Mutating a minibinder against a PD-(D/E)XK nuclease domain-containing protein

Target sequence: MSSGSRANLSGKTAEHILACILKHHGFVVKPQYIAGRSIYDCELKIDLFVEGIPAFPKGLAVESKWQDVKGSVDEKLPYLVTNIKSIYPFPAVIVIHGGGTRPGAIRWLKSQVDQDKLIAVLSLEEFVSWVTRKLTLAA

Starting minibinder, 80 residues: SVKEVKKGVRQVLKDYKKEAEEYEKNPKLRAPSPLYLAVLKEYAKQLKKAKTVEEAEDILAMIKERNQVYLKQVRDELNQ

Structure prediction before any mutation:
Amino acid sequence: MSSGSRANLSGKTAEHILACILKHHGFVVKPQYIAGRSIYDCELKIDLFVEGIPAFPKGLAVESKWQDVKGSVDEKLPYLVTNIKSIYPFPAVIVIHGGGTRPGAIRWLKSQVDQDKLIAVLSLEEFVSWVTRKLTLAA
Amino acid sequence: SVKEVKKGVRQVLKDYKKEAEEYEKNPKLRAPSPLYLAVLKEYAKQLKKAKTVEEAEDILAMIKERNQVYLKQVRDELNQ
């Protein structure tokens, strides 16, 4: 990404926590996975690429969006969704946590969910429950 | 100071760990506590990296959010 863009500790921590949850259930997690080039011909870096899920044999992208009350993630969501739908060769989920994302942005994100590419937009609570169910299906 | 804030966040982690260990003794709450305890360890690791008050406070906010998720799971299992 750009030289001026640096993941702060909170964003990195959020990613590590999601990875910890996924690894606890036995999945292989590859953080900061480079999956080619974005629609702007920049390096496409996926927060977490997850393997070992029977329901998702091509793998699964997990994109983490932590937003505290001091910030806005709205501007970055359309770019992320466009890359997911246009470029990702596997399905993706977005996990929104921290409570700082505007309700309208969350509604728009959920309107972008489909059965192929962006398959879910999840709160942290929903993600924890969803991952547990996927392990159950794998049994 | 950042040192004082980090000390406070470590105390929160210790308190949440102790609470989760008490819930683990309840046979109806078998599934969620081992994951939550693993996640608390990961928060502790990330907290060591914090160099500013803002960073430590952000991690505290995450810990609190995760605790609310855990507590909801506990309530849901106890109310079955």
């Amino acid at each position: 990404m750009s030289s001026g863009s640096r993941a702060n500790l909170s964003g990195k921590t959020a990613e590590h926590i999601l990875a910890c949850i996924l690894k606890h259930h036995g999945f292989v997690v590859k953080p900061q996975y480079i999956a080619g080039r974005s629609i702007y011909d920049c390096e496409l870096k996926i927060d977490l690429f997850v393997e070992g899920i029977p329901a998702f044999p091509k793998g699964l992208a997990v994109e983490s969006k932590w937003q505290d009350v001091k910030g806005s993630v709205d501007e970055k969501l359309p770019y992320l969704v466009t890359n997911i739908k246009s470029i990702y060769p596997f399905p993706a989920v977005i996990v929104i946590h921290g409570g700082g994302t505007r309700p309208g942005a969350i509604r728009w994100l959920k309107s972008q969910v489909d059965q192929d590419k962006l398959i879910a937009v999840l709160s942290l609570e929903e993600f924890v429950s969803w991952v547990t169910r996927k392990l159950t299906l794998a049994a | 100071s950042v040192k004082e804030v980090k000390k406070g966040v470590r105390q929160v982690l210790k308190d949440y760990k102790k609470e989760a260990e008490e819930y683990e003794k309840n046979p109806k709450l078998r599934a969620p506590s081992p994951l939550y305890l693993a996640v608390l360890k990961e928060y502790a690791k990330q907290l060591k990296k914090a160099k500013t008050v803002e960073e430590a406070e952000d991690i505290l906010a995450m810990i609190k959010e995760r605790n609310q998720v855990y507590l909801k799971q506990v309530r849901d299992e106890l109310n079955q």

The site on this PD-(D/E)XK nuclease domain-containing protein spans a helical face from L9 to H24, plus W66, G98 and a helical patch of L124, E125 and V128. The binder meets it with its second and third helices. Structures and outcomes alike are computed, not measured, with each effect coming from a comparison of predicted interfaces. Every step mutates the parent sequence, meaning the best binder so far.

1. Q: Are A to S at position 50 and E to D at position 65 likely to strengthen binding? A: No, predicted binding is far weaker. The parent's E65 hydrogen-bonds to the backbone of target G98, while A50 only grazes target L9. The variant cannot be placed confidently. Shorter aspartate may fall short of G98, though either mutation could be responsible.

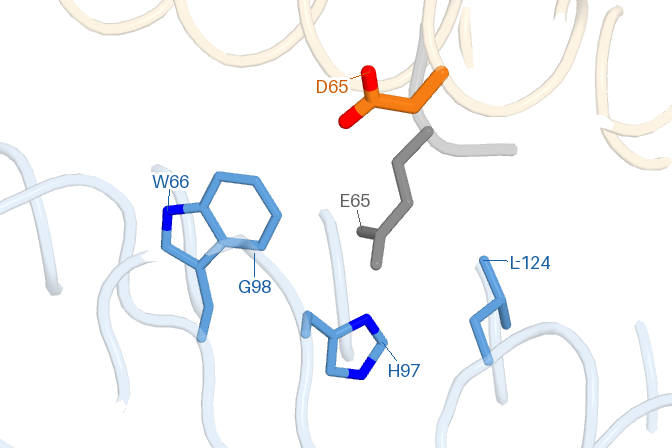
E to D at position 65, old side chain gray and new orange, with target W66, H97, G98 and L124 in blue. The close-ups each come from a single predicted structure, whose polar contacts are dashed; the description keeps to bonds found in a majority of the models.

2. Q: Is I in place of Y at position 43 beneficial, detrimental or neutral? A: Strongly detrimental, by prediction. Binder Y43 rests against target T13 and I17, whereas isoleucine yields no reliable complex. A smaller, branched side chain may not cover that surface as a ring does.

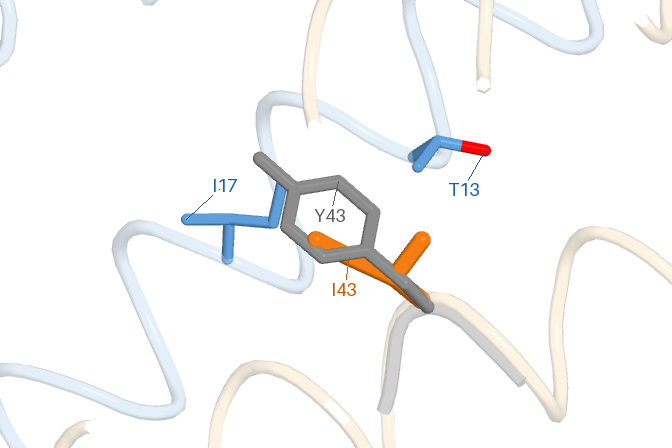
Y to I at position 43, beside target T13 and I17.

3. Q: Is binding enhanced by P to H at position 34 with D to R at position 58? A: No, predicted binding is greatly diminished. Binder P34 brushes target H24, and binder D58 touches target S10 near the like-charged D68. Arginine might relieve that repulsion, yet no dependable binding arrangement emerges, and the two mutations' effects cannot be separated.

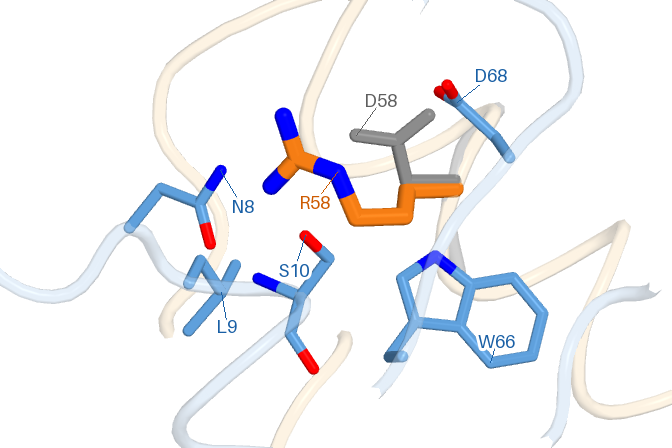
D to R at position 58, overlaid on the parent's pose, near target S10, W66 and D68.

4. Q: Is Y to F at position 43 tolerated without loss of affinity? A: Yes, and predicted affinity even improves. Binder F43 keeps the contacts with target T13 and I17, so these alone do not explain the gain. Keeping the ring without its hydroxyl may make burial easier. F43 joins the parent sequence.

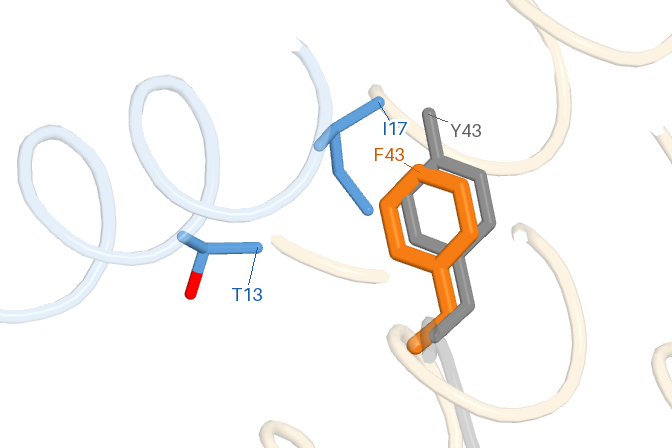
Y to F at position 43, beside target T13 and I17.

5. Q: Could M to Y at position 62 cost the binder some grip? A: Yes, the modelled grip loosens sharply. M62, on the binder's third helix, nestles among target S10, T13, A14 and W66. Tyrosine leaves the binder's placement uncertain, perhaps because a rigid ring cannot fit where methionine bends.

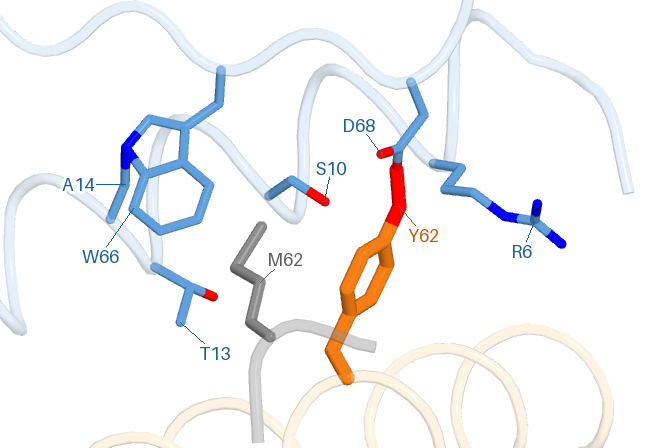
M to Y at position 62, among target S10, T13, A14 and W66.

6. Q: Are Q to K at position 46 and A to Q at position 50 likely to strengthen binding? A: No, they are expected to weaken it greatly. Binder Q46 lies against target T13 and H16, while loop residue A50 is peripheral. Both side chains lengthen and one gains a charge, but with no trustworthy complex the cause stays open.

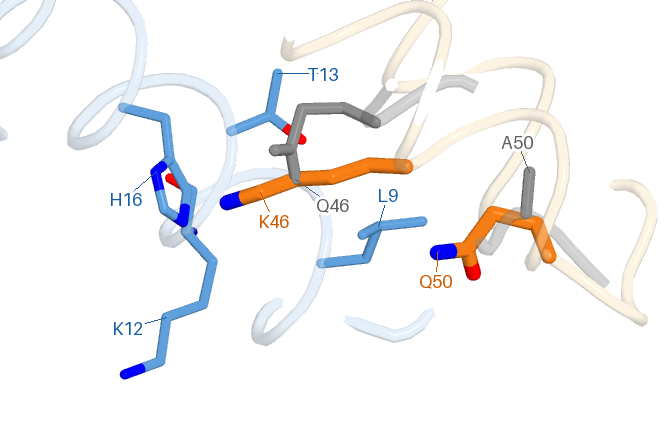
Q to K at position 46 and A to Q at position 50, overlaid on the parent's pose, near target L9, K12, T13 and H16.

7. Q: Which label suits M to H at position 62: beneficial, detrimental or neutral? A: Detrimental, by a wide computed margin. Histidine touches the same target residues as methionine, but binder E42 loses target H16, and binder K49 and I59 lose target L9. Even a small polar ring may unsettle the surrounding fit.

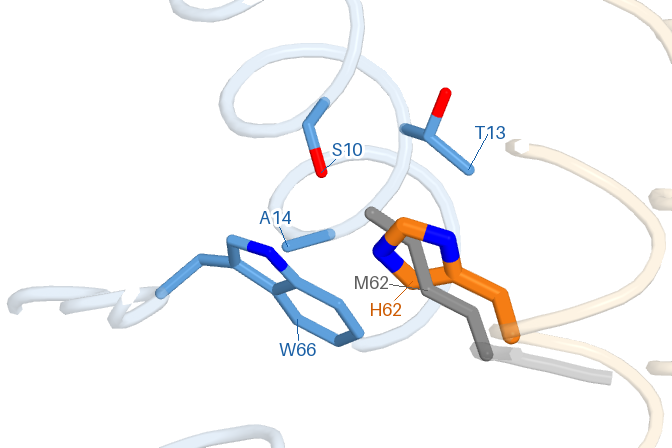
M to H at position 62, among target S10, T13, A14 and W66.

8. Q: Is binding enhanced by V to R at position 39? A: No, it is much diminished in the prediction. V39, on the binder's second helix, makes a hydrophobic contact with target I17. Arginine gives no convincing complex, plausibly because it is too long and charged for this spot.

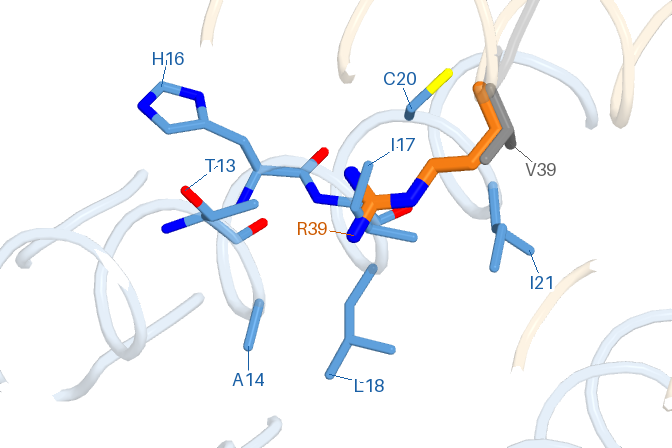
V to R at position 39, overlaid on the parent's pose, near target I17, C20 and I21.

9. Q: Is E to D at position 42 tolerated without loss of affinity? A: No, much predicted affinity is lost. Binder E42 lies along target H16 and I17, and with aspartate the binder finds no reliable position. The charge is unchanged, so glutamate's extra carbon probably supplies necessary reach.

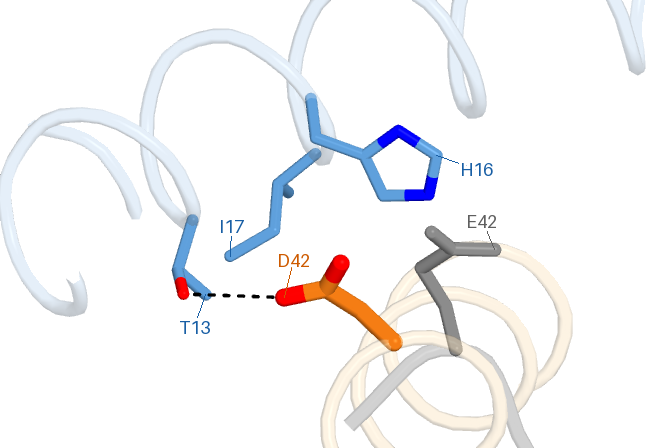
E to D at position 42, near target T13, H16 and I17.

10. Q: Could M to W at position 62 cost the binder some grip? A: Yes, the predicted grip is far looser. Methionine's fit between the target helix and target W66 gives way to an uncertain complex. Rings of three sizes now fare poorly, suggesting that this space needs a slim, flexible chain.

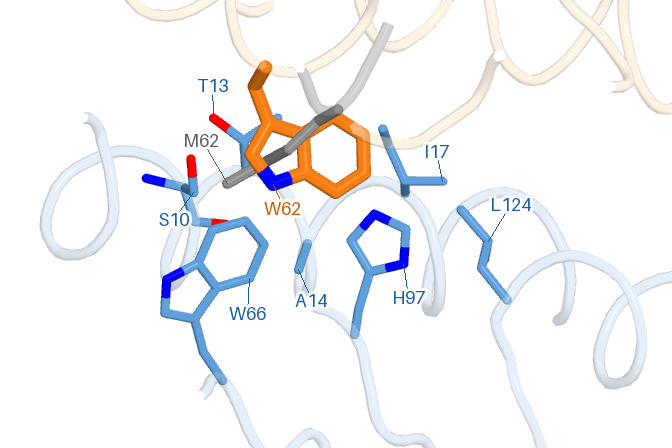
M to W at position 62, among target S10, T13, A14 and W66.

11. Q: Are Q to L at position 46 and E to K at position 55 likely to strengthen binding? A: No, computed binding weakens greatly. Binder position 46 trades target T13 for I17, while binder K55 keeps target L9 and hydrogen-bonds to T13. Other hydrogen bonds appear too, but binder E42, F43 and K49 lose target I17, T13 and L9, respectively. The lost packing may outweigh the new bonds, with neither mutation singled out.

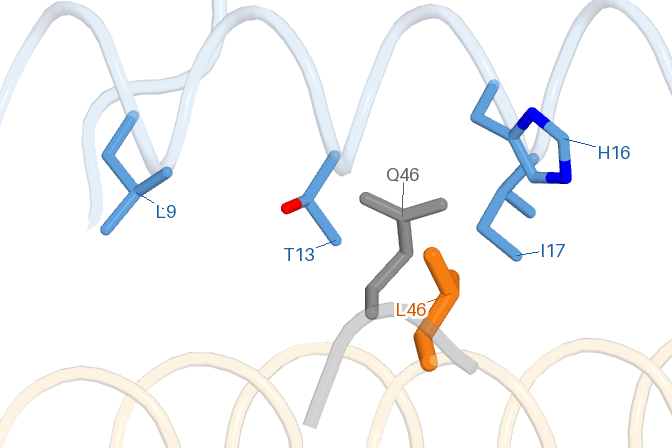
Q to L at position 46, near target T13, H16 and I17.

12. Q: Is E to Y at position 65 with Q to Y at position 73 beneficial, detrimental or neutral? A: Markedly detrimental, as modelled. Binder Y65 touches target W66, H97 and G98 but gives up the backbone hydrogen bond and the L124 contact. Position 73 only skims target V128 either way, which points toward position 65 without proving it responsible.

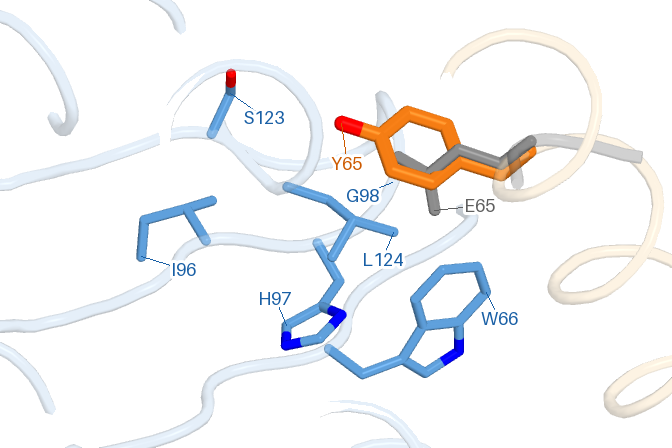
E to Y at position 65, near target W66, H97, G98 and L124.

13. Q: Is binding enhanced by Q to N at position 46? A: Yes, predicted binding is enhanced. Binder N46 keeps glutamine's contacts with target T13 and H16 and adds hydrogen bonds to both. Binder D58 also gains one to target S10. The shorter chain seems to place its amide better, and N46 enters the parent sequence.

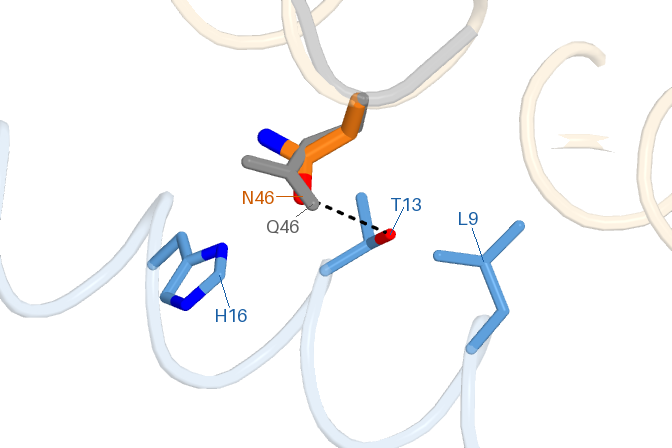
Q to N at position 46, near target L9, T13 and H16.

14. Q: Is R to K at position 66 tolerated without loss of affinity? A: No, computed affinity drops steeply. Binder R66 leans on target L124, whereas lysine merely grazes target I21 and V128. Binder V69 also loses target L124 and V128, and binder A61 loses target W66. With charge preserved, arginine's broad, flat end may be what matters.

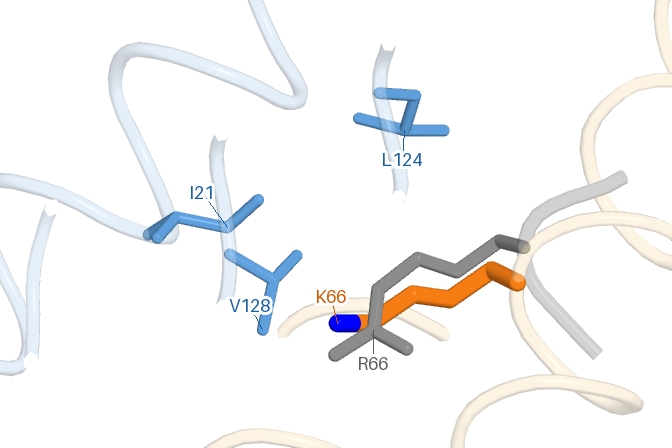
R to K at position 66, near target I21, L124 and V128.

15. Q: Could P to E at position 34 with R to Y at position 66 cost the binder some grip? A: No, the predicted grip tightens. Position 34 still hardly meets target H24, but binder Y66 extends beyond target L124 to I17, I21 and V128. Binder L35 gains target H25, and target R6 now touches binder E54 and forms a salt bridge with binder D58. A ring covering the hydrophobic patch is a plausible cause, though neither mutation is tested alone. Both are carried forward.

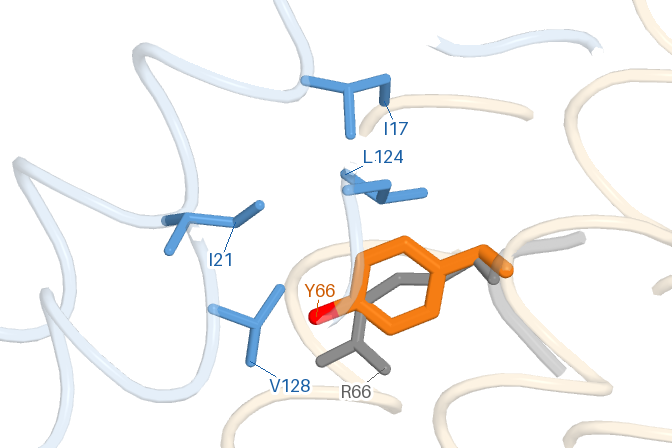
R to Y at position 66, near target I17, I21, L124 and V128.

16. Q: Are N to W at position 46 and E to F at position 65 likely to strengthen binding? A: No, much weaker binding is expected. Binder W46 keeps a hydrogen bond to target H16 but not T13. Binder F65 touches target W66 and L124 but cannot hydrogen-bond to G98. Binder E42 also loses target H16 and I17. Added bulk and lost polar bonds may both contribute.

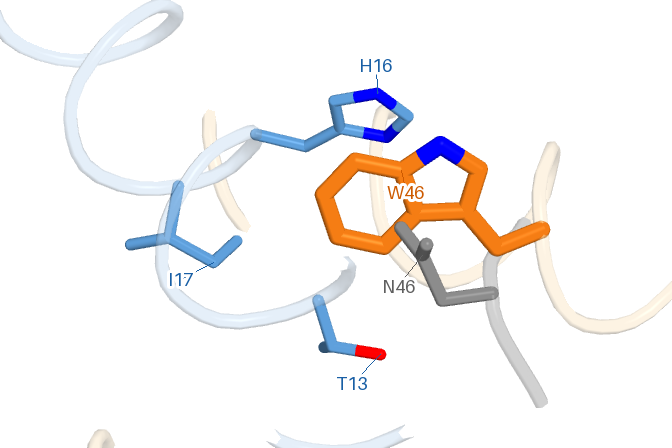
N to W at position 46, near target T13, H16 and I17.

17. Q: Is D to Q at position 58 beneficial, detrimental or neutral? A: About neutral, by prediction. Binder Q58 retains the hydrogen bond to target S10 and contact with target W66, while the salt bridge to target R6 disappears. That bridge therefore seems dispensable. The parent sequence keeps D58.

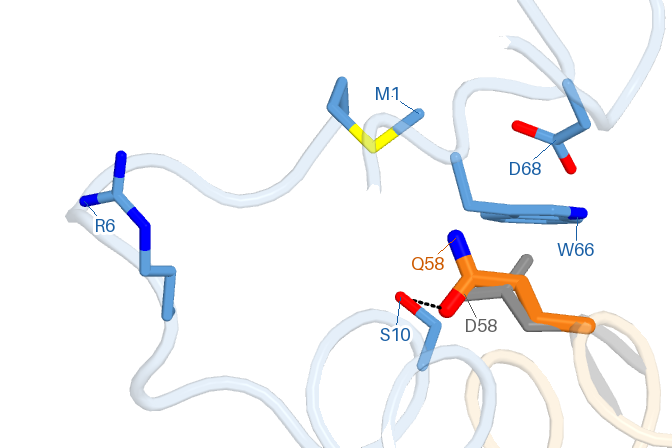
D to Q at position 58, near target R6, S10, W66 and D68.

The best design overall comes from step 15: SVKEVKKGVRQVLKDYKKEAEEYEKNPKLRAPSELYLAVLKEFAKNLKKAKTVEEAEDILAMIKEYNQVYLKQVRDELNQ

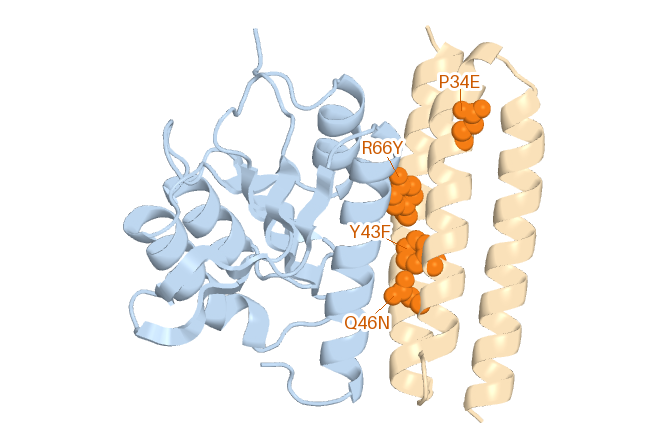
The final complex, target pale blue and binder pale orange, with side chains that differ from the start as orange spheres.

This design carries E34, F43, N46 and Y66. Its interface is confidently modelled, and its predicted binding is far better than the starting design's.

On the binder's second helix, the predictions favor hydrophobic L35, V39 and F43 along the target face bearing T13, I17 and I21. They also favor glutamate's length at 42 and a short amide at 46 that hydrogen-bonds to target T13 and H16.

On the third helix, they favor flexible methionine at 62 and a hydrogen-bond partner for target S10 at 58, either aspartate or glutamine. Tyrosine at 66 over the hydrophobic patch and glutamate at 65 reaching target G98 also look preferred, though that evidence comes from paired mutations. Binder V69 and K72, never varied, add packing and a salt bridge to target E125, respectively.

The predictions argue against rings at 62, arginine at 39 and isoleucine at 43. They also disfavor aspartate at 42 and lysine at 66, swaps that preserve charge but change the side chain's reach or shape.